Interviewer: The target is a glycosyltransferase family 4 protein from Paenibacillus: MGTDVSRPPDKKVIICPARLSFVKGIDVLISALGILKSMRQQDWVCWIVGDGDKREELWNQTQALALQNDVVFFGERHDIPALLLQSDIFVHSCIQDNQPFSVMEAQFAGLPACVSNAGGLPEMVEHGVTGLVSPVKDPLTLAQHLNTLLGNDEYRRMLGQNAARWGQQHWSLDQMISRLLNEYARVASGT

The starting minibinder is: PPLPLTEKEAIALSKKVARLMKKMMKKGSSEEEIIEAVRKILKKRFGDDEENYFIFLFLYVRYLL

In silico complex, binder last:
Amino acid sequence: MGTDVSRPPDKKVIICPARLSFVKGIDVLISALGILKSMRQQDWVCWIVGDGDKREELWNQTQALALQNDVVFFGERHDIPALLLQSDIFVHSCIQDNQPFSVMEAQFAGLPACVSNAGGLPEMVEHGVTGLVSPVKDPLTLAQHLNTLLGNDEYRRMLGQNAARWGQQHWSLDQMISRLLNEYARVASGT
Amino acid sequence: PPLPLTEKEAIALSKKVARLMKKMMKKGSSEEEIIEAVRKILKKRFGDDEENYFIFLFLYVRYLL
């Protein structure tokens, strides 16, 4: 699997693949990254992968927090699995979600997930075992979780390995194919 | 880590699976029928190693749907 994106040397990658809509809470992530920047040296970069009606607002927030060199807005990409495999930490800071396909992809890629406690996310991510779970709209706790994973390579890798095992134990082949079919049906119906 | 396939082989197999899924959906096949057809292709290529099924579907087929 190839991609035209290269990870920066000597930096860890935090990845957030999501539509840039209100419910995905990317503003909470950007606020958390602002806090994180004050907590540690700049040994990380954040890849925001997606597009949506909040893109301009989120970019303005990024600039207001002086994060324009720390956060990359990729726009819509079709090579998400390849980007995940180059990443170190997955983030899903949504306000509302069920069981998002992106968290499943992160588990299969072996990434520890920093997620909110919205909806079905606590059913997919066990705090301290397969990832870290923060309250909805809590950028301070999210920043603390990111700082913890950035500062402890062994712990970060352990959570990622646990996440991969959890995903392999909890997702069936039938469920994965079914979700792919539903995604195709949605795209093929248009609009 | 990648599957026991070259990249060219993985792309070719991905196109085959994606085309089958699209064709069966257009014909009105049930979800169960489509899942079984995909499973047969994956079993023929990877045997009973279902981890390779997940890796293949995750890394390759999604791009083509």
């Amino acid at each position: 699997m190839g991609t035209d994106v290269s990870r920066p040397p000597d930096k860890k990658v935090i990845i957030c693949p999501a539509r840039l809509s209100f419910v995905k809470g990317i503003d909470v992530l950007i606020s958390a990254l602002g806090i994180l920047k004050s907590m540690r040296q700049q040994d990380w970069v954040c890849w925001i992968v997606g597009d949506g009606d909040k893109r301009e607002e989120l970019w303005n927030q990024t600039q207001a927090l002086a994060l324009q060199n720390d956060v990359v807005f990729f726009g819509e990409r079709h090579d998400i699995p390849a980007l995940l495999l180059q990443s170190d930490i997955f983030v899903h800071s949504c306000i509302q979600d069920n069981q998002p396909f992106s968290v499943m992809e992160a588990q299969f890629a072996g990434l520890p997930a920093c997620v909110s406690n919205a909806g079905g996310l606590p059913e997919m991510v066990e705090h301290g075992v397969t990832g870290l779970v923060s309250p909805v709209k809590d950028p301070l706790t999210l920043a603390q979780h990111l700082n913890t994973l950035l500062g402890n390579d062994e712990y970060r890798r352990m959570l990622g390995q646990n996440a991969a095992r959890w995903g392999q134990q909890h997702w069936s082949l039938d469920q994965m194919i079914s979700r792919l079919l539903n995604e195709y049906a949605r795209v093929a119906s248009g609009t | 880590p990648p599957l026991p396939l070259t990249e060219k082989e993985a792309i070719a197999l991905s196109k085959k699976v994606a085309r089958l899924m699209k064709k069966m959906m257009k014909k009105g096949s049930s979800e169960e029928e489509i899942i079984e057809a995909v499973r047969k292709i994956l079993k023929k290529r990877f045997g009973d190693d279902e981890e390779n099924y997940f890796i293949f579907l995750f890394l390759y087929v999604r791009y083509l749907l």

Designer: Every structure and binding outcome here is a prediction, with no measurement behind it.

Interviewer: The first trial makes M21W, K22V and L65V in the binder. What do the original residues touch?

Designer: On helix 1, M21 rests against target L181 and K22 against target Y184, while the terminal L65 meets target L180 and Y184. Predicted binding is greatly reduced, and the variant cannot be placed reliably. Tryptophan may crowd the interface while the short valines lose reach, but the effects cannot be separated.

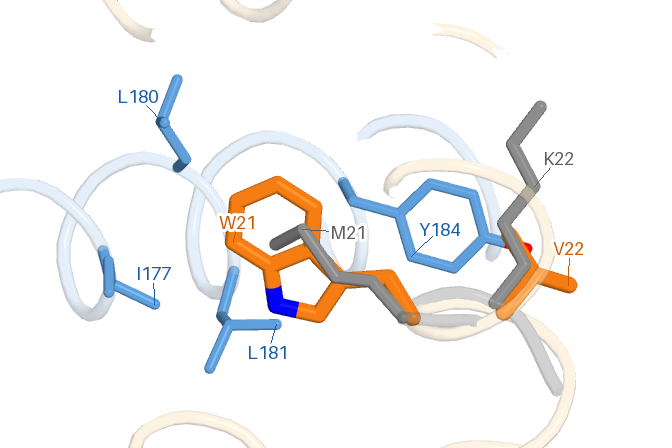
M21W and K22V laid onto the earlier pose near target I177, L180, L181 and Y184, with old side chains gray, new ones orange and target residues blue. Here and below, any dashes link polar atoms that lie close in one sampled model; the text goes by what most predictions agree on, which may be fewer bonds.

Interviewer: Back on the starting sequence, what does N52T do?

Designer: N52, on helix 3, has no stable contact with the target. Predicted binding is improved, and this becomes the working design. Threonine has no stable contact either, but the binder settles differently: its M21 gains target L180, E31 gains L181 and E51 gains L173, while its Y53 and F54 lose some packing. The benefit seems indirect.

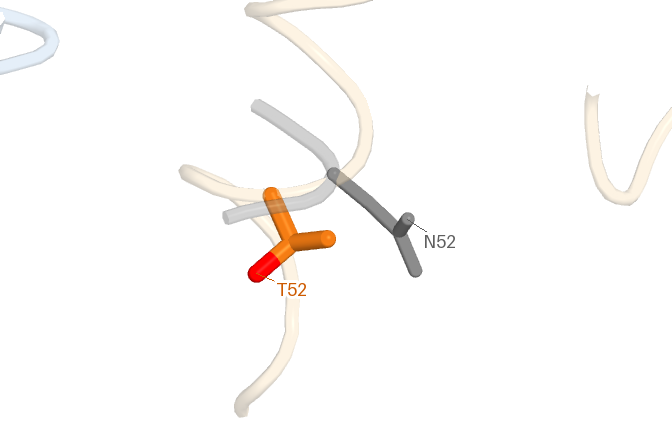
N52T, with the old binder laid onto the new pose and no target residue close enough to draw.

Interviewer: With T52 in place, how about R39Q, R62M and Y63H?

Designer: R39 on helix 2 forms a salt bridge with target D174. On helix 3, R62 forms another with target E105, to which the binder's Y63 also hydrogen-bonds. This trial sharply reduces predicted binding and leaves no dependable pose. Removing the positive partners of two target acids is a plausible cause, though losing the tyrosine may matter too.

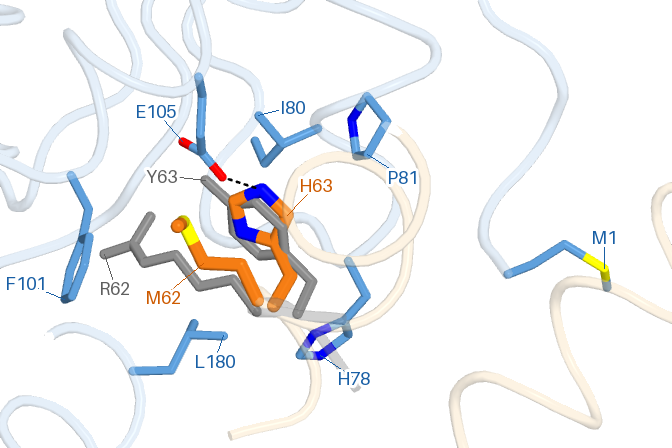
Y63H and R62M, with target residues including I80, P81, F101, E105 and L180.

Interviewer: What happens with E7D, I11V and E31N?

Designer: On helix 1, E7 grazes target G2 and I11 lies against target M1. E31, on helix 2, hydrogen-bonds to target S178 and touches L181. Predicted binding is reduced. D7 gains a hydrogen bond to the backbone of target M1, but V11 loses its contact and N31 keeps only target L181. Those two shorter side chains may lack the reach.

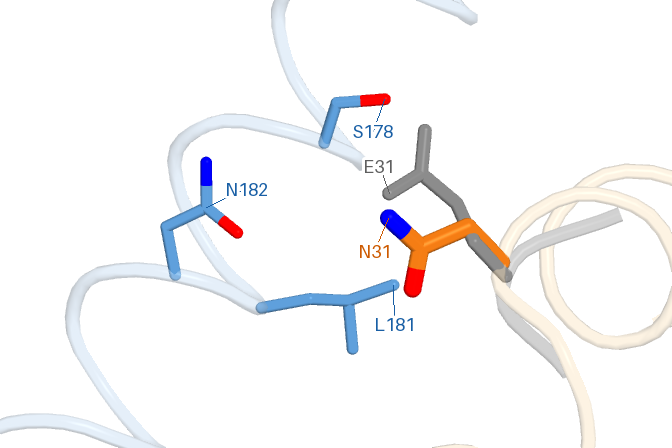
E31N beside target S178, L181 and N182.

Interviewer: And E36K, F58M and L64E?

Designer: E36 on helix 2 has no lasting target contact. On helix 3, F58 sits among target F101, M104, E105, F108, M176 and L180, and L64 touches target M1. Together the substitutions improve predicted binding, so all three are kept. M58 lies along target L173, M176, I177 and L180, while K36 and E64 have no steady partners. The binder's E51 gains a hydrogen bond to the backbone of target L173, and its R62 a salt bridge to target E183. Flexible methionine may fit this hydrophobic stretch better than a rigid ring, but its contribution is not isolated.

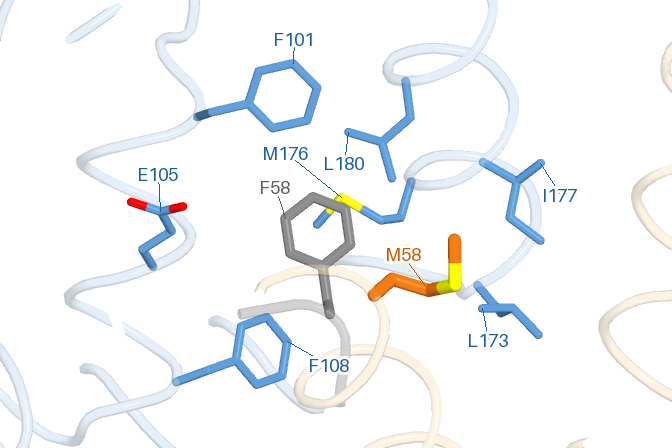
F58M among target F101, E105, F108, L173, M176, I177 and L180.

Interviewer: What does R39K do on its own?

Designer: R39 leans on target L173 and pairs with D174. With lysine, predicted binding is reduced. K39 keeps both interactions and adds target I177, while binder L42 loses target L173. These contacts do not clearly explain the decline.

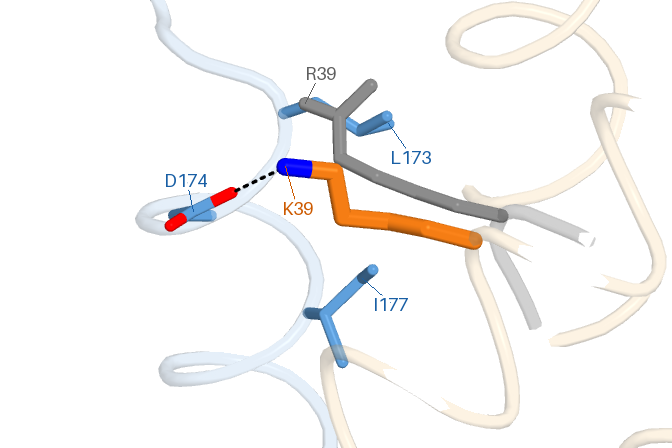
R39K beside target L173, D174 and I177.

Interviewer: How do S29K and F56M fare?

Designer: S29 is a loop residue with no regular target contact, whereas F56 on helix 3 presses against target L85 and F108. The pair reduces predicted binding. Neither new residue holds a contact, and binder E51 loses its hydrogen bond to target L173. New packing elsewhere apparently fails to compensate, and I suspect the missing ring.

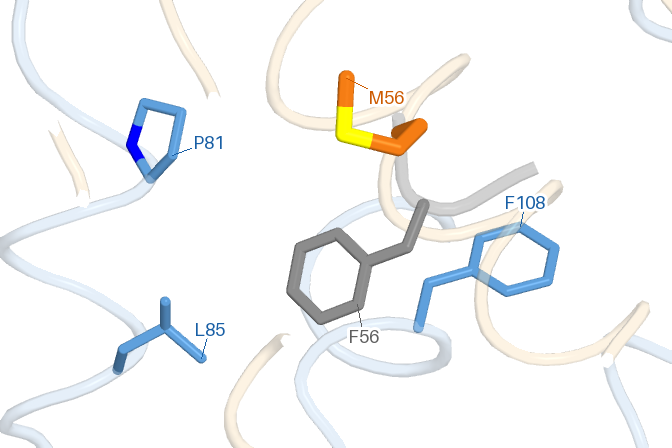
F56M near target P81, L85 and F108.

Interviewer: What about K16R?

Designer: K16, on helix 1, has no consistent partner on the target. Predicted binding is essentially unchanged, and the working design keeps lysine. Arginine finds no partner either, so preserving the charge here probably alters little.

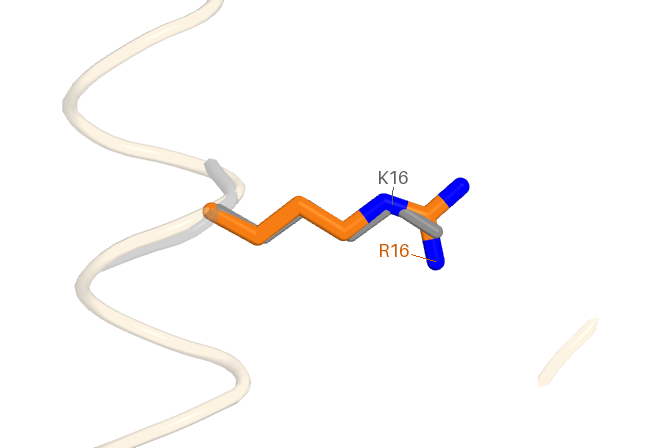
K16R, with no target residue near enough to show.

Interviewer: Suppose the substitutions are E7N, E31R and Y60R.

Designer: E7 touches target G2, E31 hydrogen-bonds to target S178, and Y60 on helix 3 rests on target P81. Here predicted binding is reduced. N7 only brushes the target, R31 trades the S178 hydrogen bond for one to target N182, and R60 moves to target M1. Losing either the serine bond or the ring against proline could be responsible.

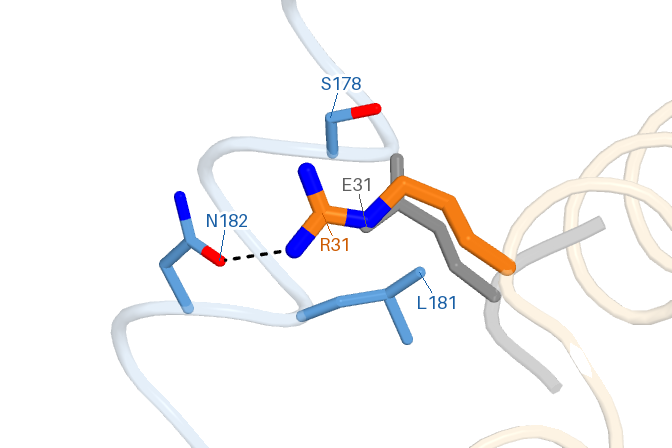
E31R with target S178, L181 and N182.

Interviewer: What does M21Y do alone?

Designer: M21 lies against target L181. Predicted binding is greatly reduced, with no trustworthy pose. Taken with the earlier trial containing M21W, this suggests the site accommodates a slender, flexible side chain better than a bulky aromatic one.

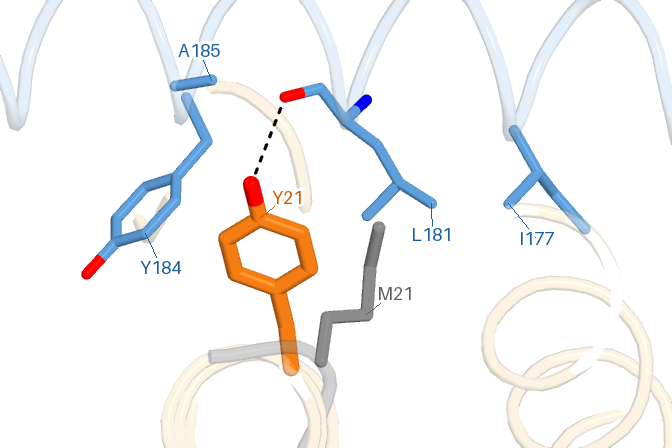
M21Y near target I177, L181, Y184 and A185.

Interviewer: How about E7V, R39K and L59F together?

Designer: E7 touches target G2, R39 pairs with target D174, and L59 on helix 3 contacts only target E105. Predicted binding is improved, and all three enter the working design. V7 meets target G2 and T3, K39 keeps the salt bridge, and F59 spreads across target M104, E105, F108 and M176. The binder's I11, Y63 and E64 also engage target H78. The larger ring plausibly fills a hydrophobic patch that leucine cannot reach. Since R39K alone is unfavorable, the gain probably comes from one or both of the others.

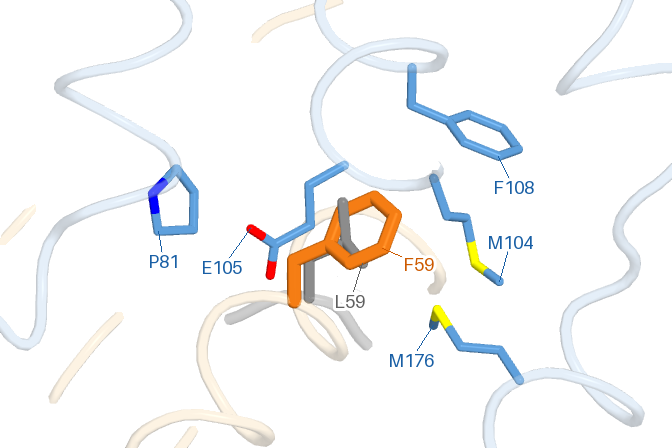
L59F among target P81, M104, E105, F108 and M176.

Interviewer: From there, what do V7I, E51K and Y63F give?

Designer: V7 touches target G2 and T3, and E51 on helix 3 hydrogen-bonds to the backbone of target L173. Y63 sits against target I80 and P81, with hydrogen bonds to H78 and E105. The result is a large reduction in predicted binding. The binder shifts: I7 just skims target D79, K51 bonds to the backbone of target Q168 and W171, and F63 contacts only target H78. Phenylalanine lacks the hydroxyl for bonding to E105, and lysine's side chain cannot accept a backbone hydrogen bond as glutamate's can, so either may unseat the binder.

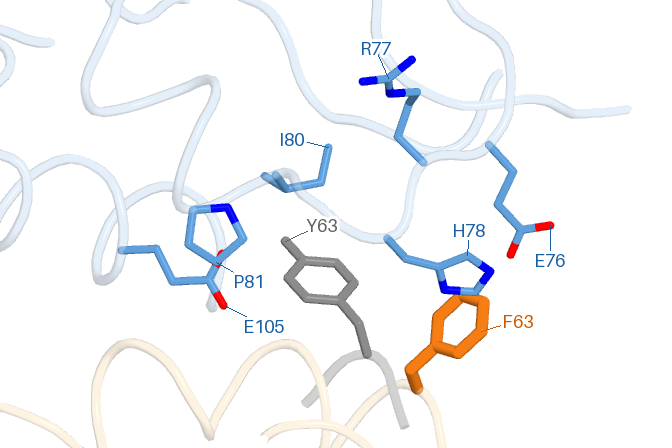
Y63F with target E76, R77, H78, I80, P81 and E105.

Interviewer: What about E31I, Y60H and R62Y?

Designer: E31 bonds to target S178, Y60 touches target P81, and R62 lies along target F101 and L180 while pairing with E105. Predicted binding is strongly reduced, and no reliable placement emerges. Isoleucine cannot supply the side-chain hydrogen bond, nor tyrosine the salt bridge, which may explain it.

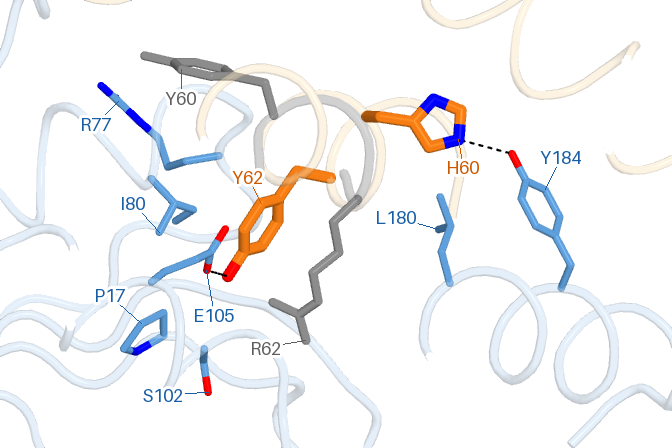
R62Y and Y60H, with target residues including R77, I80, E105, L180 and Y184.

Interviewer: And I35L, E51K and L65H?

Designer: I35 on helix 2 contacts target I177, E51 holds the backbone of target L173, and L65 rests on target Y184. These reduce predicted binding by a wide margin. In a shifted pose, L35 adds target L173 and D174, but K51 moves to target Q168 and H65 has no steady contact. The lost backbone bond and terminal packing may outweigh what leucine adds.

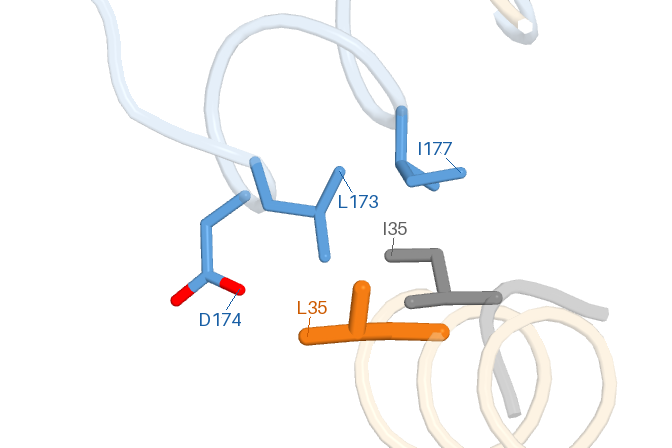
I35L beside target L173, D174 and I177.

Interviewer: What if E51K comes with R62N?

Designer: E51 has its bond to target L173, and R62 its salt bridge to target E105. Predicted binding is again greatly reduced. The pose moves, with K51 against target Q168. N62 hydrogen-bonds to target E105 and touches L180, but loses the charge pairing and target F101. Every trial containing E51K displaces the binder, which casts suspicion on that charge reversal, though it never appears alone.

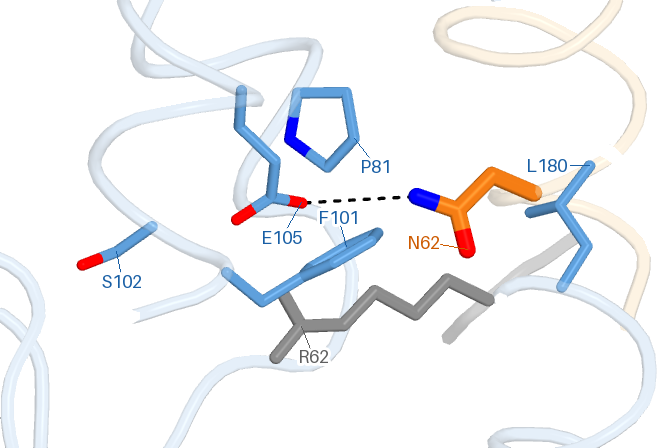
R62N near target P81, F101, S102, E105 and L180.

Interviewer: How do S29K and Y53N fare?

Designer: Neither S29 in the loop nor Y53 on helix 3 has a steady target contact in the working design. Predicted binding is improved, and both substitutions stay. The new residues make no steady contact either, but binder I35 gains target D174, E51 gains S172, and T52 gains F108 and Q168, while M58 loses M176. The effect looks indirect. S29K also appears in the unfavorable pairing with F56M, and neither trial isolates it.

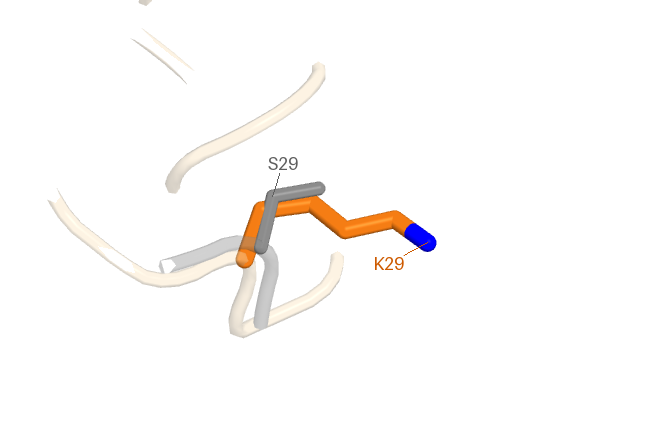
S29K, with no target residue within drawing range.

Interviewer: Which design is best overall?

Designer: That one, with predicted binding greatly improved over the start and a confidently modelled interface. It carries E7V, S29K, E36K, R39K, N52T, Y53N, F58M, L59F and L64E: PPLPLTVKEAIALSKKVARLMKKMMKKGKSEEEIIKAVKKILKKRFGDDEETNFIFLMFYVRYEL

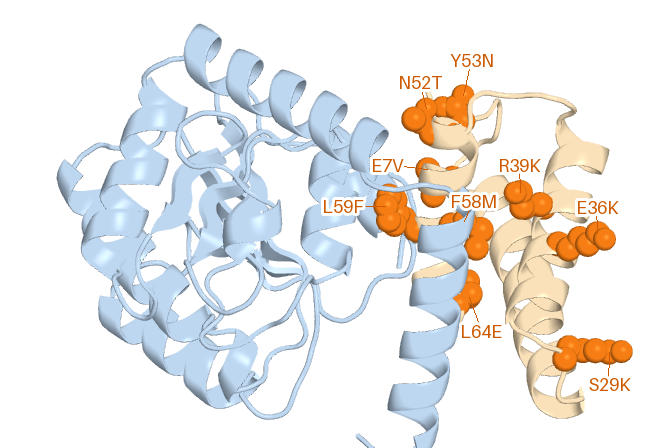
The whole final complex, with the target pale blue, the binder pale orange and side chains that differ from the start as orange spheres.

Interviewer: So what does this target want from a binder?

Designer: The predictions favor a hydrophobic face with rings in particular places. Aromatic F56 and F59 on the binder cover the patch around target F108, and Y60 and Y63 meet target P81. Flexible methionine suits binder position 21, against target L181, and position 58, against target I177 and L180. The binder's M25, I35, I55 and L65 extend that face.

Around it, they favor specific polar partners: binder E31 for target S178, E51 for the backbone of target L173, R62 and the Y63 hydroxyl for target E105, and a positive residue at 39 for target D174, where arginine beats lysine in the direct comparison. They also favor threonine over asparagine at binder position 52.

The clearest thing to avoid is a bulky aromatic at binder position 21. On the less certain evidence of combined substitutions, the predictions also disfavor lysine at 51, losing the ring at 56, and replacing the binder's E31, Y60, R62, Y63 or L65.